# Side-chain changes in a nanobody against a cellulose binding domain-containing protein

Our target was a cellulose binding domain-containing protein from Streptosporangiaceae.

Target sequence: APSTQYQFYVIARDAAGNSSPPSGAVTFTTTSGGTGGGCSAAYKVTNSWQGNFQGEVTVQNTGTKATAGWTVKWTFPNGQKITTMWNGTYTQSGGDVTVKNAGYNGTLQPGASALLGFQATWTGTNGLPTGVTCTAS

Starting nanobody, numbered sequentially rather than by an antibody scheme: QVQLVESGGGLVQAGDSLRLSCAASGRTDGVQFMGWFRQAPGKERERVASIFLGNDKTDYADSVKGRFTISRDNAKRTLYLQMNTLKPEDTAVYYCAAFGPGGGNYWGQGTQVTVSS

Predicted starting complex, target first:
Amino acid sequence: APSTQYQFYVIARDAAGNSSPPSGAVTFTTTSGGTGGGCSAAYKVTNSWQGNFQGEVTVQNTGTKATAGWTVKWTFPNGQKITTMWNGTYTQSGGDVTVKNAGYNGTLQPGASALLGFQATWTGTNGLPTGVTCTAS
Amino acid sequence: QVQLVESGGGLVQAGDSLRLSCAASGRTDGVQFMGWFRQAPGKERERVASIFLGNDKTDYADSVKGRFTISRDNAKRTLYLQMNTLKPEDTAVYYCAAFGPGGGNYWGQGTQVTVSS
Repeated sequence: APSTQYQFYVIARDAAGNSSPPSGAVTFTTTSGGTGGGCSAAYKVTNSWQGNFQGEVTVQNTGTKATAGWTVKWTFPNGQKITTMWNGTYTQSGGDVTVKNAGYNGTLQPGASALLGFQATWTGTNGLPTGVTCTAS
Repeated sequence: QVQLVESGGGLVQAGDSLRLSCAASGRTDGVQFMGWFRQAPGKERERVASIFLGNDKTDYADSVKGRFTISRDNAKRTLYLQMNTLKPEDTAVYYCAAFGPGGGNYWGQGTQVTVSS
């Protein structure tokens, strides 16, 4: 099916009823079509604690030709702010995040993946991002 | 400001153990999270292990689970990485990192670990 978005998560609550983002949760967008040049991105919270969390995004070439680079975008829903990133170069305006490949991981053969990671802050709720998209060049 | 200095790297043979140390100095009272990262030439930087300083919750990359242990000595302001059963693919520059409030991120200069077969 063309462009299908899936989200899977488990929500944990502490004894006071506070919630945190589920460990291992992913949100992703697949790019359909039999032509090359597409990519997908899977966003995951890998560790979470009070006021901070660690996330990872796996970028995979879903096309038939090697990429020259990739760009991932998403929107944070709850005022989360990235504080550091590795394996990617980010900008953030409000909730809107753009990440471009690092100098060493933009070329992905078909089926190959890159993995970027980051630390970010949150207050109140650490909801999963919306609009996770990937564009290969 | 936080300064991080790694030590304990070196050349070892496959199967050996090695313990890395990271001495932290400066204003460390705001650091919430510390970890070890590694990068080999031409490869992505990899998160190896991390520890949240509020409750000592740890996390490890799958490639090192069961072989590496992160720990700390708060009195000495030192983070450790015990690396057992080393493999040639563990060869990399290892970096200590610390993350604090307000978006500060601090990295050490790195220490080389080379594992020969």

Every structure and binding effect you will meet here was predicted by computation, and none is an experimental finding.

## F33→W and G103→Y

The first variant combined F33→W in CDR1 with G103→Y in CDR3, and was predicted to reduce affinity. In the parent, our best design so far, F33 rested against the target's W49 and Q119, while G103 only grazed its T83. The variant could not be placed reliably on the target. Both changes added bulk, so crowding was plausible, but we could not tell which mattered.

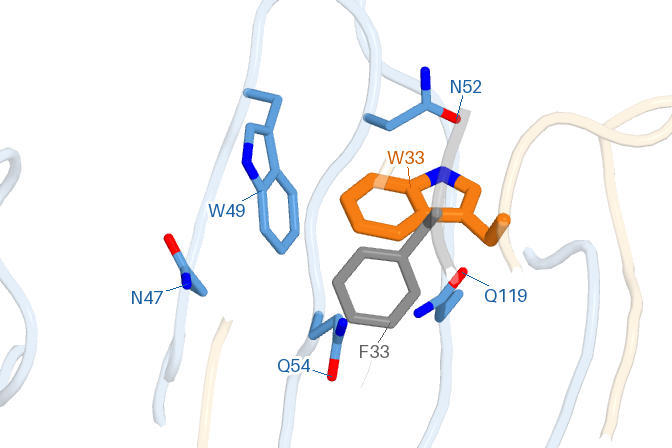
F33→W near the target's N47, W49, N52, Q54 and Q119, with the old side chain gray, the new one orange and target residues blue. Here and below, any dashes link polar atoms that lie close in one sampled model; the discussion ignores those that don't recur across predictions.

## F99→R

So here was the deal with F99→R, in CDR3: it was predicted to bind far worse than the parent. The phenylalanine had lain against the target's T84 and Q119, and with arginine no dependable binding position emerged. A long, charged side chain was probably a poor substitute for a flat, nonpolar ring here.

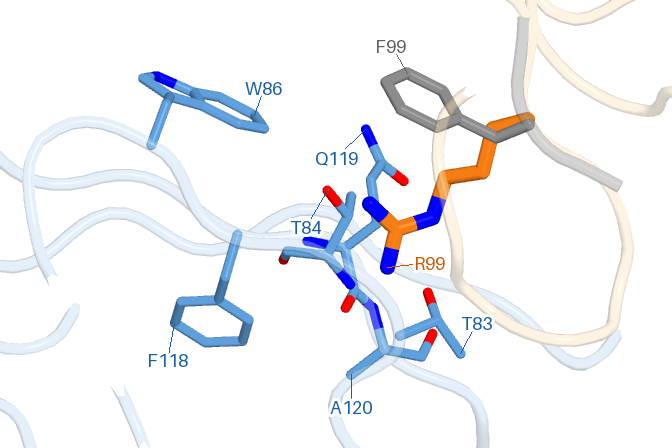
F99→R laid onto the parent's pose, with the target's T83, T84, W86, F118, Q119 and A120.

## N105→A

With N105→A in the binder's CDR3, predicted recognition of the target was about equal to the parent's. Asparagine had both touched and hydrogen-bonded to the target's T84, and alanine kept only the touch.

The binder also shifted. Its F33 reached the target's N47, its F99 moved from T84 to W49, and its G103 backbone bonded to N52. Meanwhile, its Q32 lost a bond to the target's N52 and its R47 left W86. These exchanges may have roughly cancelled, and the parent stayed.

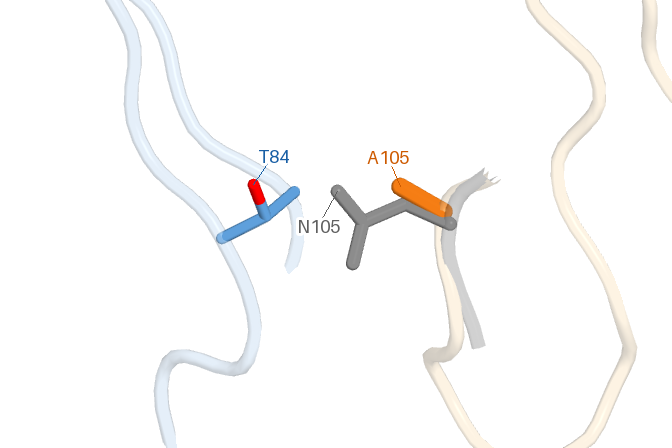
N105→A beside the target's T84, with the old binder laid onto the new pose.

## G30→S and Q32→Y

The CDR1 variant with G30→S and Q32→Y, set against the parent, was a weaker predicted binder. G30 had made no steady contact, whereas Q32 had hydrogen-bonded to the target's N52. The new complex was too uncertain to read. Losing the glutamine's amide could have hurt, but so could losing the glycine's flexibility.

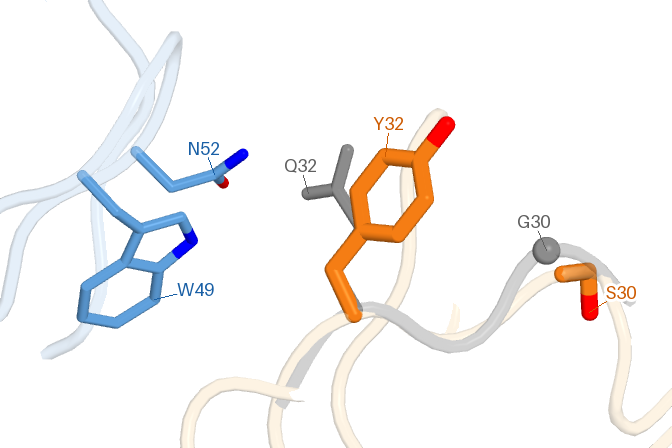
Q32→Y and G30→S laid onto the parent's pose, with the target's W49 and N52.

## G103→E and N105→A

According to the prediction, the CDR3 variant with G103→E and N105→A bound better than the parent. Glutamate, like the glycine before it, only brushed the target's T83, and alanine again kept contact with T84 without the hydrogen bond. As with alanine alone, the binder's F33 gained the target's N47 and its R47 lost W86.

Since N105→A alone had been neutral, the gain pointed to glutamate, by itself or together with alanine, although the contacts did not explain it. This variant became the parent.

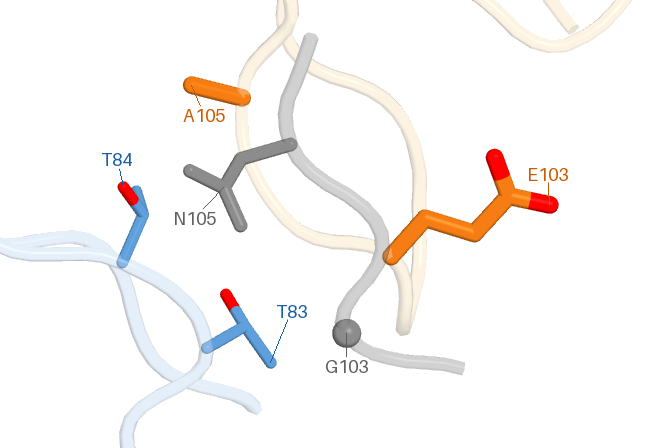
N105→A and G103→E beside the target's T83 and T84.

## G104→D

Between the new parent and its CDR3 variant G104→D, the better predicted binder was the parent. The glycine had sat just within reach of the target's T83 and T84, and with aspartate the model settled on no clear arrangement. Perhaps this parent held the loop where the carboxylate could not readily find a partner.

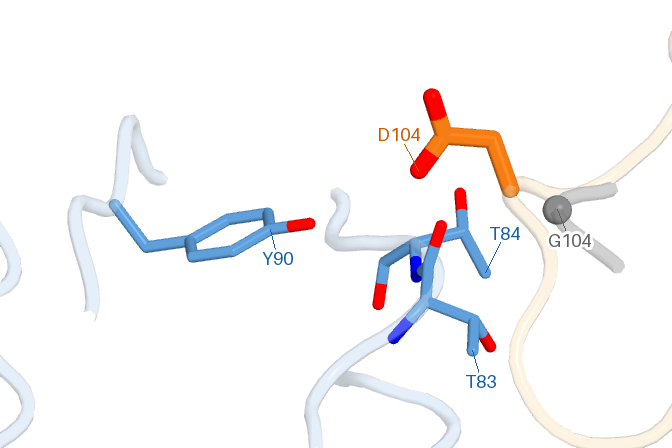
G104→D laid onto the parent's pose, with the target's T83, T84 and Y90.

## D29→S and G100→S

Pairing D29→S in CDR1 with G100→S in CDR3 was an affinity-reducing change in the model. D29 had no lasting contact, but the backbone of G100 had hydrogen-bonded to the target's Q119. The variant's placement was uncertain. Glycine allows backbone shapes that serine finds costly, which made position 100 a suspect, though the pair could not establish that.

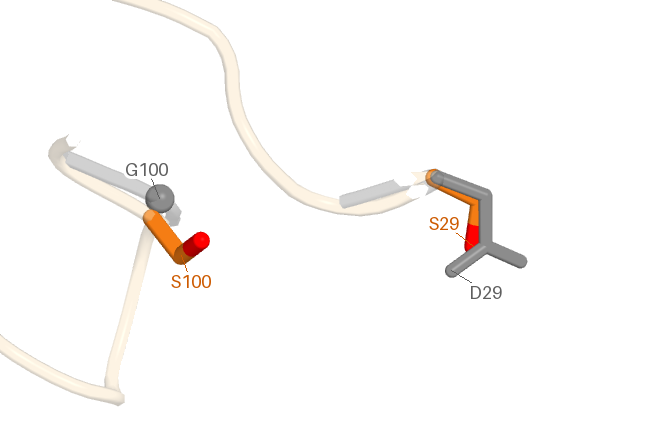
G100→S and D29→S, with no target residue close enough to be drawn.

## G102→T

Here was the story with G102→T, also in CDR3: it was predicted to bind about the same. The glycine's backbone had hydrogen-bonded to the target's N52, while threonine merely skimmed T83. That bond therefore seemed dispensable in this setting, but with nothing gained, glycine stayed.

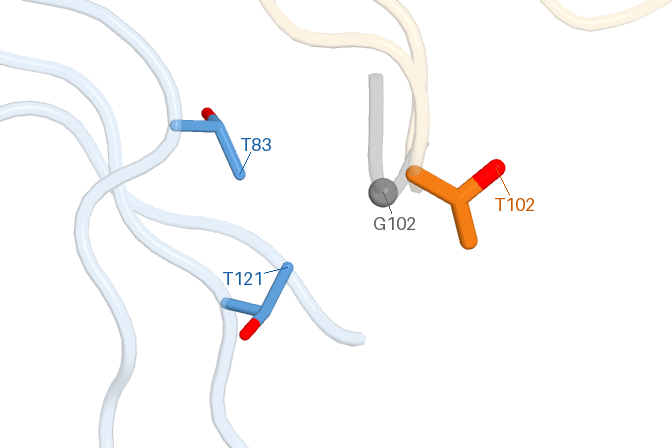
G102→T near the target's T83 and T121.

## D59→N

With D59→N in CDR2, predicted recognition improved over the parent. Aspartate had made no steady contact, whereas asparagine hydrogen-bonded to the target's N47, and the binder shifted position. An amide can donate hydrogen bonds as well as accept them, so it plausibly suited a neighboring asparagine better. Removing the charge may also have helped. We carried N59 forward with E103 and A105.

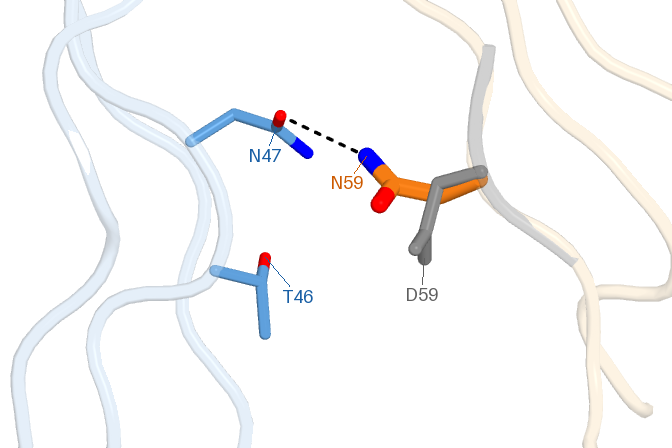
D59→N near the target's T46 and N47, with the old binder laid onto the new pose.

## G100→Y and A105→Q

The CDR3 variant with G100→Y and A105→Q, set against this parent, was a far weaker predicted binder. The backbone of G100 had bonded to the target's Q119, and A105 had nestled against T84. Afterward, no trustworthy complex emerged. Either larger side chain might have kept the loop from lying close to the target.

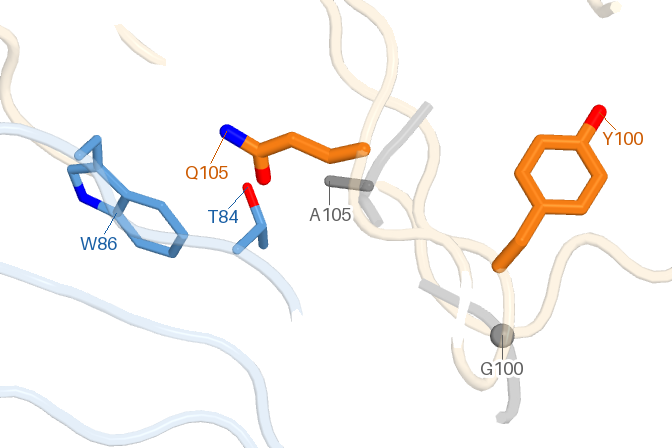
A105→Q and G100→Y with the target's T84 and W86.

## G100→S

According to the prediction, G100→S on its own bound worse than the parent. Serine preserved the backbone hydrogen bond to the target's Q119, but the binder moved, so a lost bond at this position was not the explanation. All the variants that replaced G100 had fared worse, suggesting that the loop needed glycine's small size or backbone freedom.

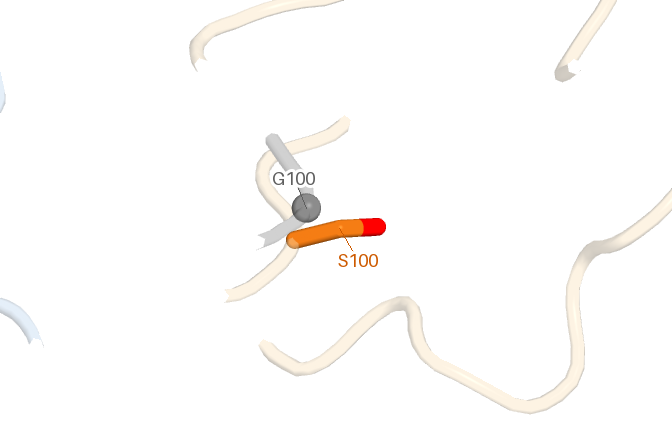
G100→S, with no target residue near enough to be shown.

## F99→W

Of the parent and its F99→W variant, the parent was by far the better predicted binder. By then, the phenylalanine sat against the target's T84, W86 and Q119. Tryptophan left the binding position unresolved. Being aromatic was apparently not enough, and the larger double ring may not have fitted.

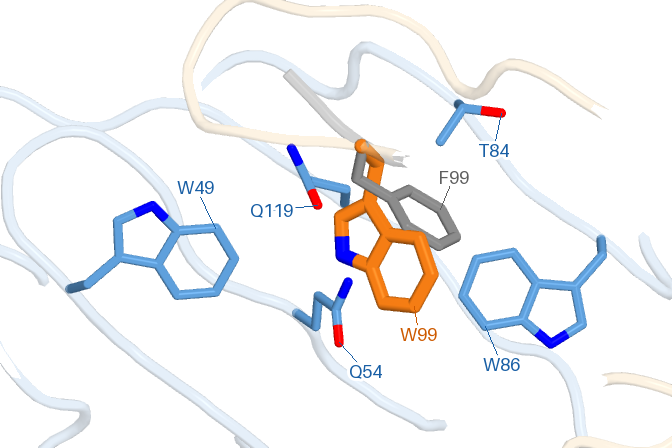
F99→W laid onto the parent's pose, with the target's W49, Q54, T84, W86 and Q119.

## D56→N

D56→N, in the binder's CDR2, was predicted to be affinity-neutral. Neither residue made a steady contact with the target. This was the same swap as at position 59, but here the amide found no partner, which probably explained the lack of effect. Aspartate stayed.

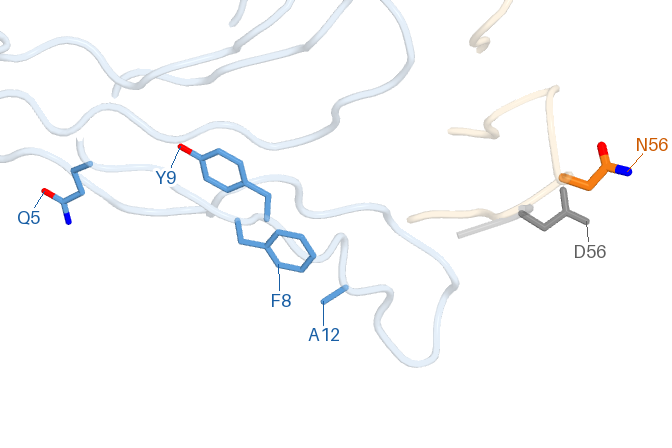
D56→N with the target's Q5, F8, Y9 and A12.

## F99→Y

And here was the deal with F99→Y: it was predicted to bind far worse. Phenylalanine had fitted against the target's T84, W86 and Q119, yet one added hydroxyl left the model without a convincing complex. Arginine, tryptophan and tyrosine are all larger than phenylalanine and all carry a polar group, so I would infer a snug site suited to a plain nonpolar ring.

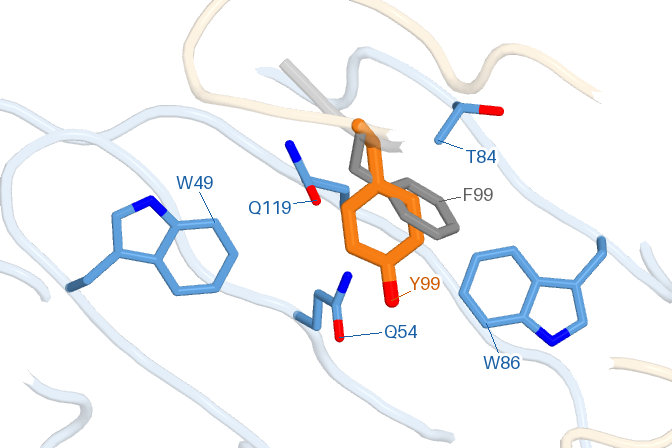
F99→Y laid onto the parent's pose, with the target's W49, Q54, T84, W86 and Q119.

## F52→Y

With F52→Y in the binder's CDR2, predicted recognition was about equal to the parent's. Phenylalanine had touched the target's A16, N18, S19 and W49. The binder shifted, and tyrosine kept only W49, suggesting that this was the contact that counted. The hydroxyl brought no evident benefit, so phenylalanine stayed.

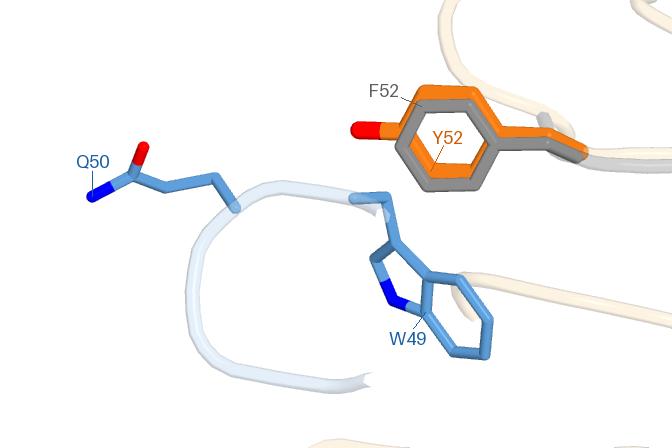
F52→Y near the target's W49 and Q50, with the old binder laid onto the new pose.

## G104→D alongside N59

The G104→D variant, now set against the parent carrying N59, was a far stronger predicted binder. Where glycine had only grazed the target's T83 and T84, aspartate hydrogen-bonded to T84, whose hydroxyl is a natural partner for a carboxylate.

Remember that this same change had lowered predicted binding earlier. The two parents differed only by D59→N, so the shift that came with it may have brought aspartate into bonding position, or the removal of one negative charge may have made another tolerable. This variant was kept.

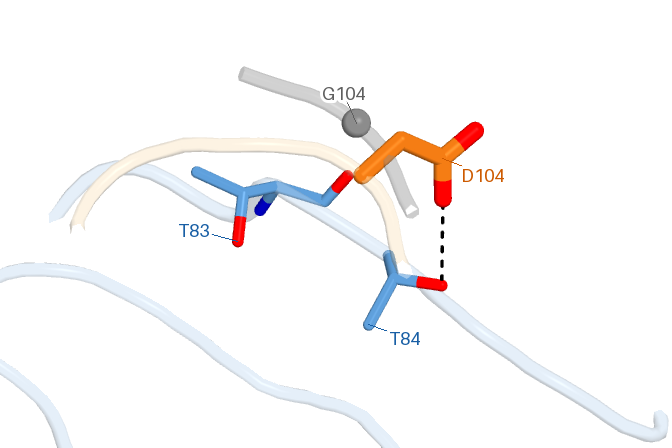
G104→D beside the target's T83 and T84.

## What this target wants from a binder

The best design carried D59→N, G103→E, G104→D and N105→A. Its complex was confidently modelled, and it was predicted to bind far better than the starting nanobody.

Final sequence: QVQLVESGGGLVQAGDSLRLSCAASGRTDGVQFMGWFRQAPGKERERVASIFLGNDKTNYADSVKGRFTISRDNAKRTLYLQMNTLKPEDTAVYYCAAFGPGEDAYWGQGTQVTVSS

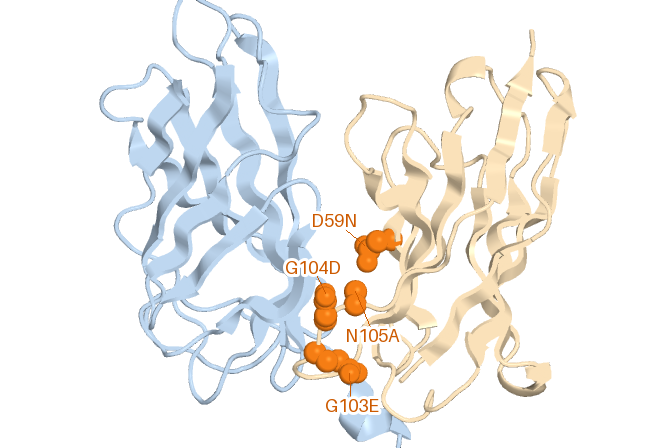
The whole final complex, with the target pale blue, the binder pale orange and the side chains that differ from the start as orange spheres.

The predictions favored covering the exposed tryptophans on the target's strands with aromatic rings. The binder's F33 and F52 met W49, helped by a hydrogen bond from Q32, while its F37 and F99 met W86. In the framework, the binder's E44 bonded to the target's N105 and L115 backbone, and its R45 backbone bonded to N87, though these framework positions were never varied.

In CDR3, the predictions favored phenylalanine at 99 and glycine at 100, whose backbone bonded to the target's Q119. They also favored glutamate at 103, whose backbone ended up bonding to T83, and aspartate at 104 with a small alanine at 105, both against T84. The aspartate helped only with asparagine at binder position 59, even though that asparagine's bond to the target's N47 was not among the final contacts.

The predictions argued against larger or more polar side chains at 99 and against replacing G100. They also cautioned against dismissing a change after seeing it in only one parent.